# Side-chain substitutions in a minibinder against TsaE

The starting design is an 80-residue minibinder directed at TsaE, a tRNA threonylcarbamoyladenosine biosynthesis protein from Bacteroidota.

Target: MHYTITKENIHSVAKEVLQQLTQYKVWAFYAAMGSGKTTFIHALCDVMGVSDAVGSPTFSIINEYKAADGSVVYHLDLYRIKDEEEAIQAGVEDVLYSGDLCFVEWPEKIPDLFPAATVQLSIDVVDSTTRRLTVKVPS

Starting binder: MSAKKRYTKADLKRRKLYMELIAEIFPPRASLAEFERVSFEELLRRAARTERGRRLSEEDLREVYALAKEAFARRAARRQ

Computed backbone of the complex, before any changes:
């Protein structure tokens, strides 16, 4: 699946993506620094009615939020993780298998820890105002 | 005394297989109490219904059971 993201449509795209991917709990975001992945994750949280602001990148690897429907949403920022052993020790694996929705930044840090039912979301820069989102669901 | 244990690539592959099996044989968001009602013998029966479980020895499945106990305990502790 492919989507064009702009500032004007970002919440509409986020809403459609949430509707299309309801059966998948672990979403891995493949994107370079500055590509807009955190901005899109914020849009997803907005659509879900997360009352707490999605935190800025911090020392926290695992951030837990509650959506408007009472469901739990995790935001995992793996930028500072050195290897899979560190991720396991930090509790990342437990969150990935919790059954709760997980948005994962920097998934390249833990290629061997993802459940088979993980969705891959790639965000590419098209130009200064436009991104392309590519969604690849597991086989 | 070892200062740090290290997972090999093979260890991570085996761990993933075990975690996938646990996720396959227990309902999503199963509680610790629900897990505790499942004996090892019941885990064997559930594993036998899956392709992943049929590939594992009873000895491997005891490791799966131990891992599941740890995972459910950590999940319960996190939610307190």

The binder's helix 1 lies across an acidic and hydrophobic patch of the target that includes Ile88, Glu93, Tyr97 and Asp112. Arginines in helix 5 and a binder loop reach target Asp94, Tyr97 and Asp100. All structures and outcomes here are computed predictions, assessed at the interface rather than measured. Each round alters the best binder so far, called the reference.

## Round 1: A30M

Binder Ala30 sits in a loop and makes no lasting target contact. Once A30M is made, the binder is predicted to grip more tightly than the reference. Met30 also stays clear, but binder Pro28 now meets target Gly99, suggesting an indirect effect on the loop. A30M is carried forward.

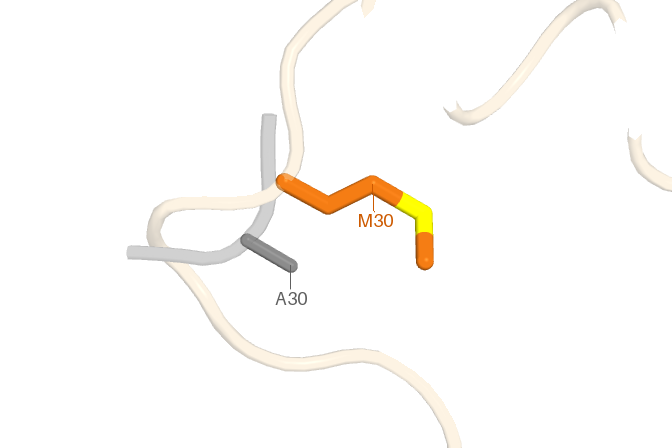
A30M, with the old side chain gray and the new one orange; target residues, blue in these close-ups, are too distant to appear. Here and below, any dashes link polar atoms that lie close in one sampled model; some don't hold up in repeat predictions, and the text doesn't count them.

## Round 2: R75Y

Binder Arg75, in helix 5, hydrogen-bonds to the backbone of target Tyr97. The R75Y variant is expected to bind more weakly than the reference. Tyr75 finds no steady partner, and binder Arg79 loses its salt bridge to target Asp100. These losses apparently outweigh new contacts from binder Arg6 and Glu20.

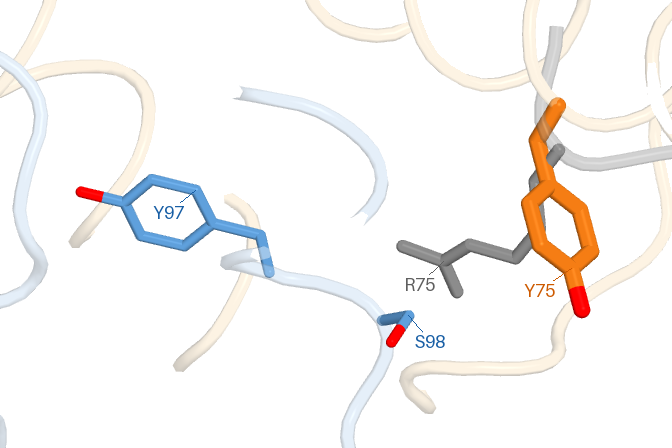
R75Y beside target Tyr97 and Ser98.

## Round 3: M19Y

Binder Met19, in helix 1, rests against target Glu93 and Tyr97. The predicted verdict on M19Y is neutral. The ring keeps the same partners. Binder Arg75 and Arg78 gain salt bridges to target Asp94 while binder Leu12 and Arg15 lose packing, changes that may cancel. The reference stands.

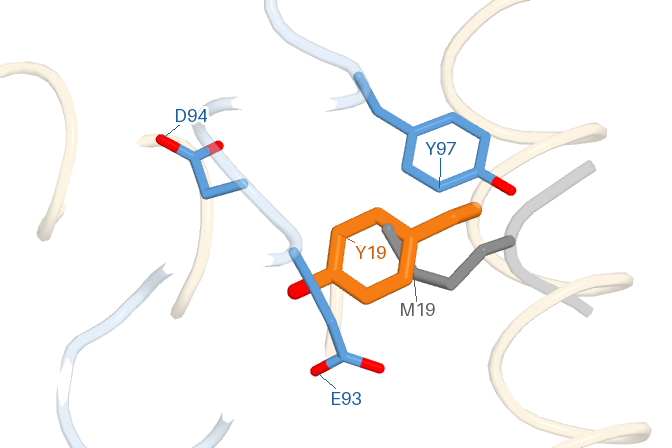
M19Y with target Glu93, Asp94 and Tyr97.

## Round 4: K4F/M19Y/E20M

Binder Lys4, in a loop, grazes target Glu85. In helix 1, Met19 meets target Glu93 and Tyr97, while Glu20 lies against target Pro115 and hydrogen-bonds to the Ala116 backbone. K4F/M19Y/E20M likely gives a tighter binder in the model and becomes the reference.

Phe4 has no steady partner, Tyr19 extends to target Asp94, and Met20 settles against target Tyr97. Binder Lys16 also gains contact with that ring and with the target's Asp112 backbone. Better burial of the ring is a plausible reason. M19Y alone is neutral, however, and neither companion is tested separately, so credit belongs to the set.

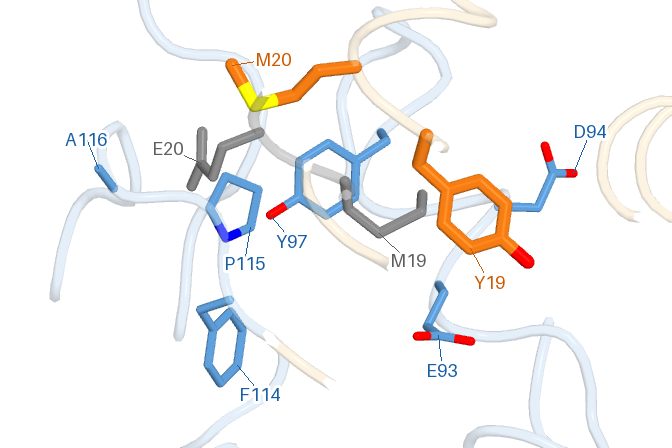
M19Y and E20M with target Glu93, Asp94, Tyr97 and Phe114 to Ala116.

## Round 5: I25L

Binder Ile25, in helix 1, has no persistent target contact. With I25L, the modelled grip is about as tight as that of the reference. Leu25 also stays off the interface, and a few new contacts elsewhere bring no clear benefit. Ile25 is retained.

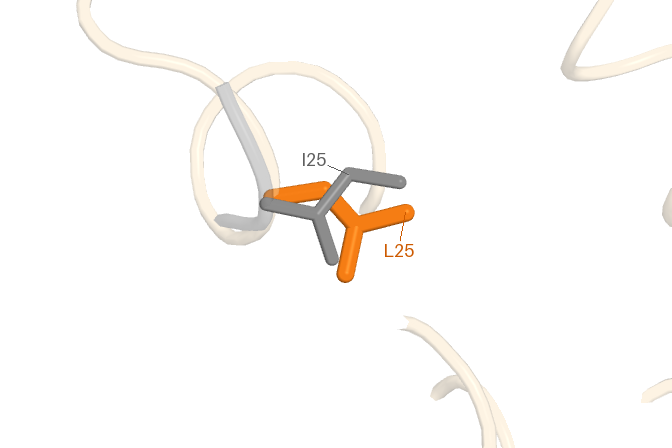
I25L, with no target residue near enough to draw.

## Round 6: K16E/A71W/R78K

Binder Lys16 lies against target Tyr97 and Leu113 and hydrogen-bonds to the backbone at Asp112 and Phe114. In helix 5, Ala71 touches target Asp94, while Arg78 pairs with target Glu64 and Asp94 and hydrogen-bonds to target Tyr74. This variant is predicted to bind far more weakly, and no reliable complex emerges. Glutamate cannot donate lysine's hydrogen bonds, and tryptophan may crowd an alanine-sized site, but the effects cannot be separated.

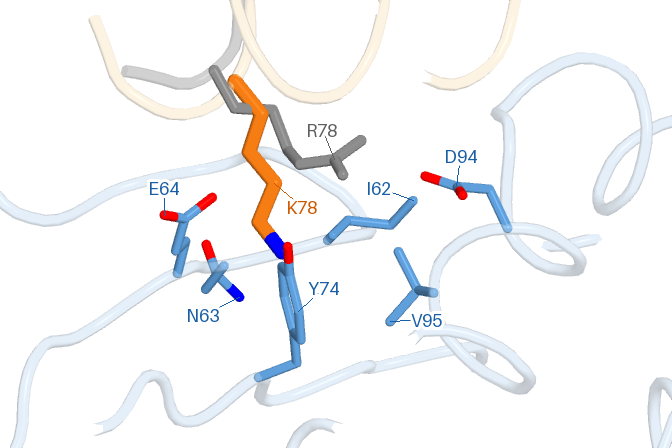
R78K laid onto the earlier design's pose, near target Glu64, Tyr74 and Asp94.

## Round 7: K16R

Binder Lys16, with its bonds to the target's Asp112 and Phe114 backbone, now changes alone. The computed verdict on K16R is a large loss. Arg16 keeps only the Asp112 bond and gives up the packing against target Tyr97 and Leu113. Since charge is preserved, the site probably depends on shape: lysine's compact amine may fit among the backbone carbonyls where a broad guanidinium cannot.

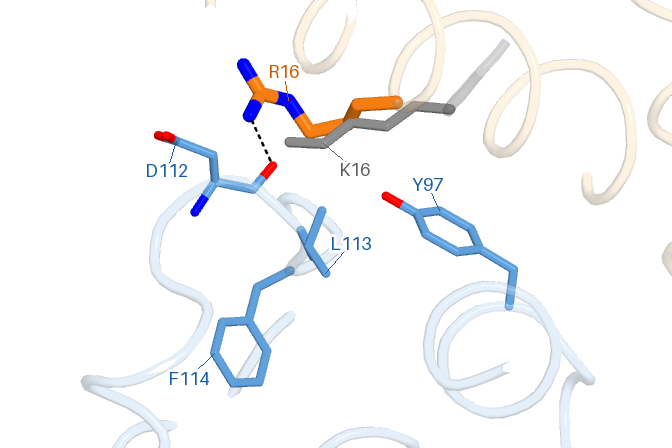
K16R with target Tyr97, Asp112, Leu113 and Phe114.

## Round 8: R15K/Y19Q/R79I

Binder Arg15 and Arg79 form salt bridges with target Glu93 and Glu64, respectively, and binder Tyr19 covers target Glu93, Asp94 and Tyr97. R15K/Y19Q/R79I likely makes a much looser binder, which the prediction cannot place with confidence. Shortening one cation, removing another and giving up an aromatic surface could each contribute.

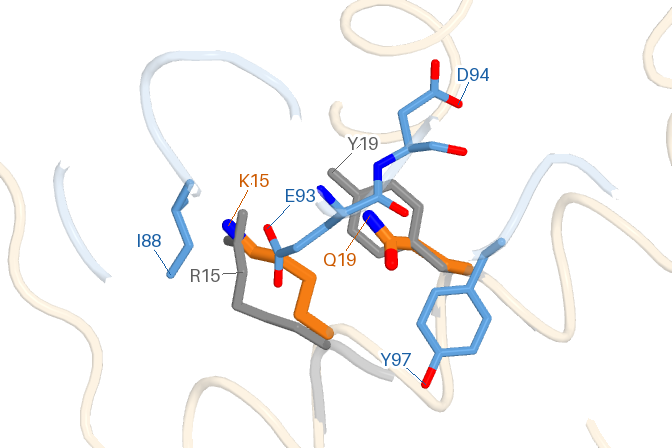
Y19Q and R15K laid onto the earlier design's pose, near target Ile88, Glu93, Asp94 and Tyr97.

## Round 9: R75Y

In the current reference, binder Arg75 forms a salt bridge with target Asp94. Once R75Y is made, the binder is expected to grip more tightly, and this variant becomes the reference.

Tyr75 only brushes target Glu64 and Tyr74. Meanwhile, target Asp94 gains a hydrogen bond from binder Tyr19 and a salt bridge from binder Arg74, although binder Arg78 loses its bonds to target Glu64 and Tyr74. Removing Arg75 may free Asp94 for better-placed partners. In round 2, Arg75 held a different contact and Tyr19 was absent, which could explain the opposite result.

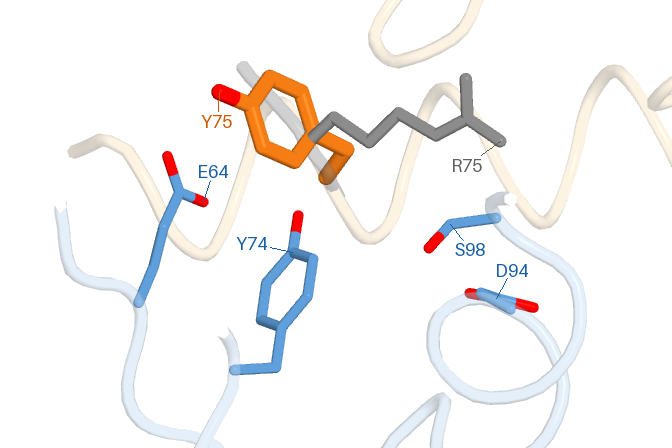
R75Y with target Glu64, Tyr74, Asp94 and Ser98.

## Round 10: R29Q

Binder Arg29 reaches from its loop to lie against target Val72 and pair with Asp100. The R29Q variant shows weaker predicted binding than the reference. Gln29 holds neither contact, presumably because it is shorter and uncharged.

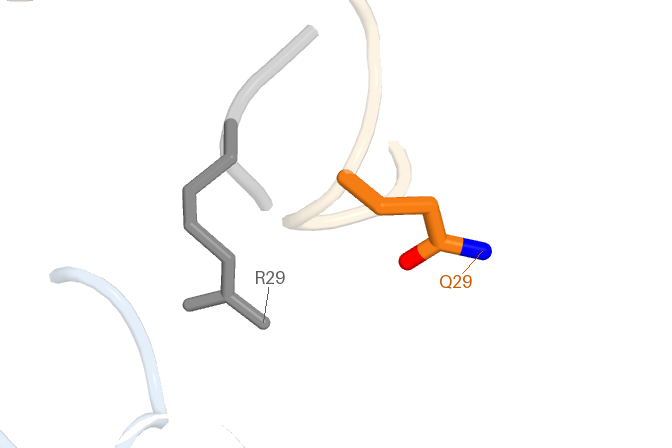
R29Q, with the old binder laid onto the new pose and no target residue close enough to draw.

## Round 11: K16D/A71T/R74Q

Binder Lys16 bonds to the target's backbone at Asp112 and Phe114, and binder Ala71 touches target Asp94. Binder Arg74 lies over target Gly91 and pairs with Asp94. The predicted verdict is a large loss, with no dependable binding mode. Removing cations and adding a carboxylate probably suits this acidic surface poorly, although no single substitution can be blamed.

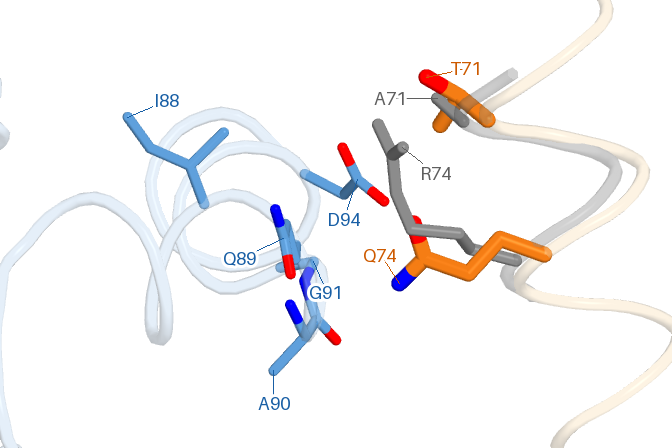
R74Q and A71T laid onto the earlier design's pose, near target Gln89, Gly91 and Asp94.

## Round 12: Y7L/K9I/L12W

Binder Tyr7, in a loop, rests on target Ile88. In helix 1, Lys9 skims target Asp112 and Leu12 meets target Leu113. Y7L/K9I/L12W is expected to give a much looser binder, and its placement is uncertain. Tryptophan may overfill the leucine's site, and Leu7 may cover less of the target, but neither idea is tested alone.

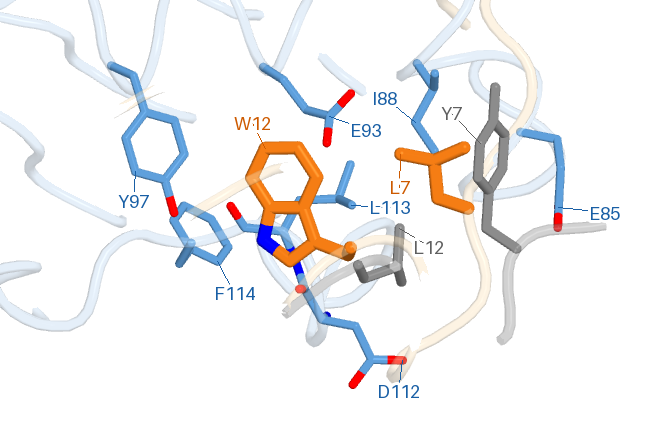
L12W and Y7L laid onto the earlier design's pose, near target Ile88, Tyr97 and Leu113.

## Round 13: I25L

Binder Ile25 still has no steady target partner. Once I25L is made, the predicted grip matches that of the reference. Leu25 gains no contact, in keeping with round 5, and is not adopted.

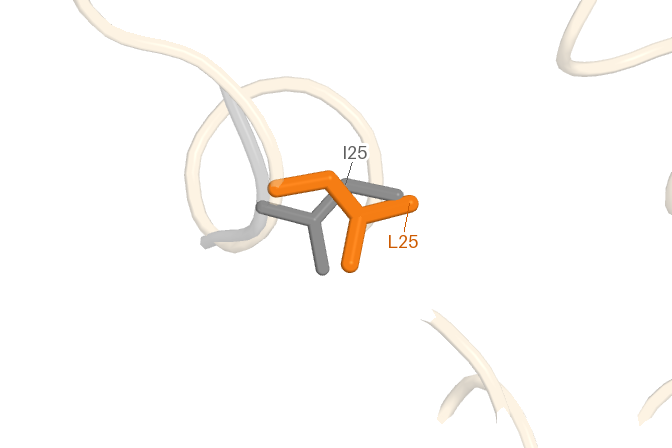
I25L, with no target residue within drawing range.

## Round 14: K5Y/Y75H/R78G

Binder Lys5 lightly touches target Glu85, binder Tyr75 brushes target Glu64 and Tyr74, and binder Arg78 leans on target Ile62. The variant will presumably bind far more weakly, as the model finds no convincing pose. Glycine removes the side chain facing Ile62 and may destabilize helix 5, though the other substitutions could share responsibility.

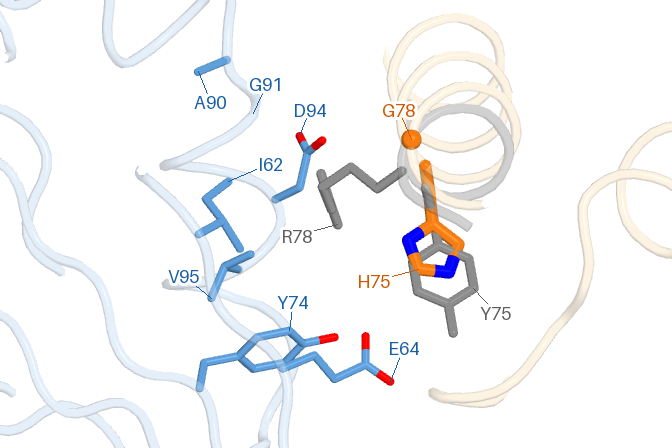
Y75H and R78G laid onto the earlier design's pose, near target Ile62, Glu64 and Tyr74.

## Round 15: K9R

Binder Lys9 makes only marginal contact with target Asp112. The computed verdict on K9R is neutral. Arg9 forms a salt bridge with that aspartate, but an ion pair at the edge of an interface may do little more than repay the cost of displacing water. Lys9 stays.

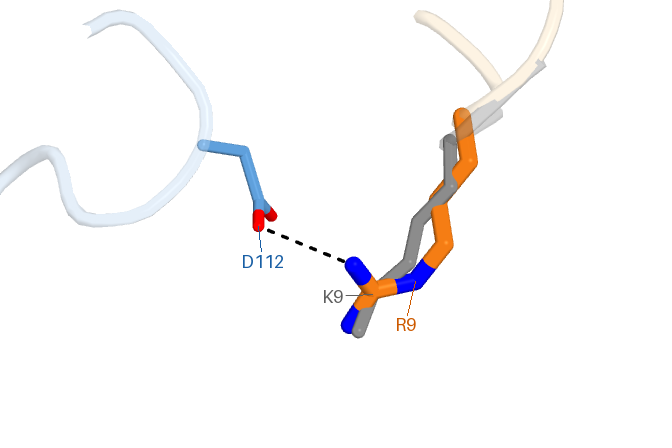
K9R with target Asp112.

## Round 16: K5R

Binder Lys5, in the N-terminal loop, just reaches target Glu85. K5R likely leaves the modelled binding neither tighter nor looser. Arg5 keeps the same charge and the same glancing contact, and the reference is unchanged.

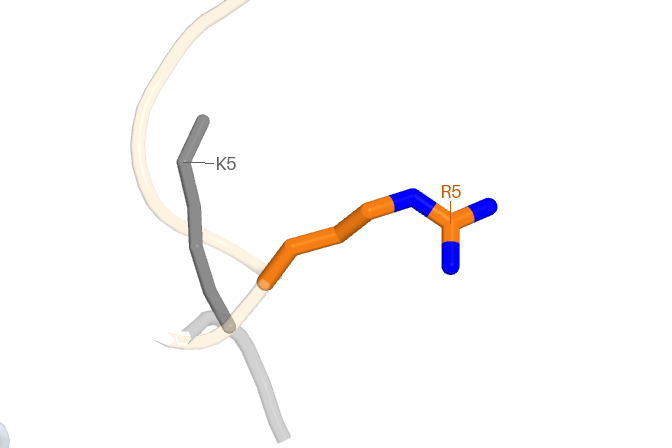
K5R, with no target residue close enough to show.

## Round 17: Y19L/R29T/R78L

Binder Tyr19 covers target Glu93 and Tyr97 and hydrogen-bonds to Asp94. Binder Arg29 engages target Val72 and Asp100, and binder Arg78 meets target Ile62. With Y19L/R29T/R78L, the predicted grip is far looser, and no trustworthy pose results. Leu19 lacks the hydroxyl and Thr29 the charge behind those polar bonds. Round 10 suggests that losing Arg29 accounts for part of the decline.

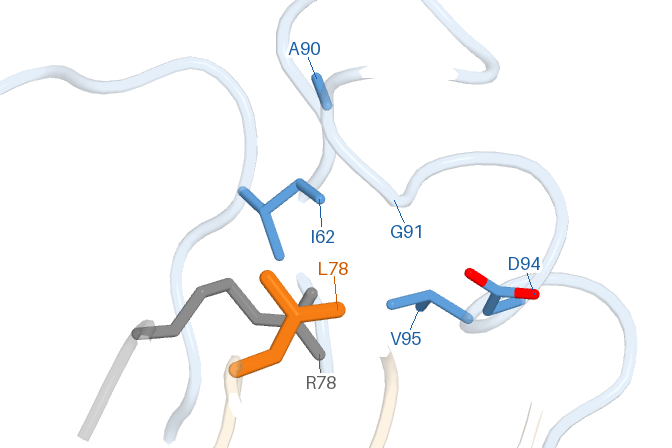
R78L near target Ile62, Gly91, Asp94 and Val95.

## Round 18: K9Q

Binder Lys9 lies at the fringe of target Asp112. The K9Q variant is expected to bind on par with the reference and is not kept. Gln9 hydrogen-bonds to the aspartate. Lysine, arginine and glutamine all fare alike, so charge seems dispensable here.

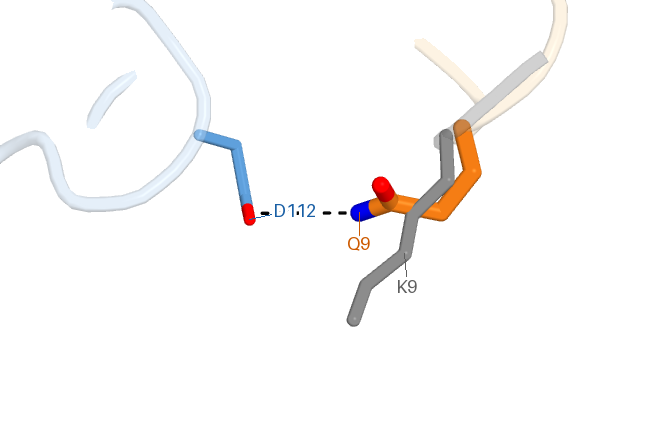
K9Q with target Asp112.

## Round 19: R74S

Binder Arg74 lies across target Gly91 and forms a salt bridge with Asp94. The predicted verdict on R74S is a large loss. Ser74 still hydrogen-bonds to Asp94 but supplies neither the charge nor the cover over Gly91, and binder Arg29 slips off target Val72. A new contact between binder Arg78 and target Val95 does not compensate. Arginine's length and charge probably both matter.

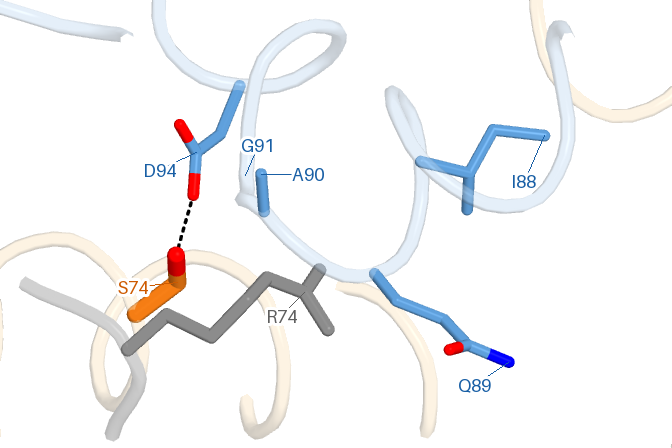
R74S with target Gln89, Gly91 and Asp94.

## The final design and what the target favors

The best design is the reference from round 9, carrying K4F/M19Y/E20M/A30M/R75Y. Its interface is modelled with confidence, and its predicted binding is far better than that of the start.

Final binder: MSAFKRYTKADLKRRKLYYMLIAEIFPPRMSLAEFERVSFEELLRRAARTERGRRLSEEDLREVYALAKEAFARYAARRQ

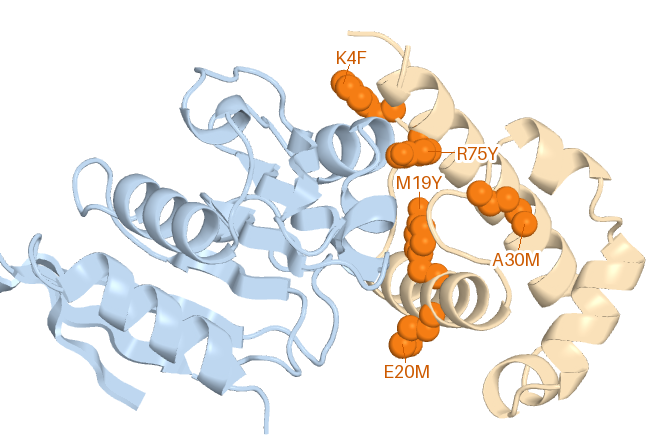
The final complex, with the target pale blue, the binder pale orange and side chains that differ from the start as orange spheres.

The predictions favor a binder that surrounds target Tyr97 with packing surface and meets the nearby acids with long cations. Single substitutions give the firmest evidence: binder position 16 needs lysine for the backbone at target Asp112 and Phe114, position 74 favors arginine for target Gly91 and Asp94, and position 29 favors arginine for target Val72 and Asp100.

Binder Tyr19 and Met20 suit the target's Tyr97 patch, although their benefit appears only within a set. Binder Tyr7, Leu12, Arg15, Ala71, Arg78 and Arg79 complete the interface and are best retained, with the caution that they change only in groups. Met30 and Tyr75 seem to help indirectly, the latter only in the later background. Binder positions 5, 9 and 25 tolerate the single substitutions tried, without gain.

The predictions argue against arginine or an acid at binder position 16, short neutral replacements for Arg29 and Arg74, and, less certainly, added bulk at positions 12 and 71.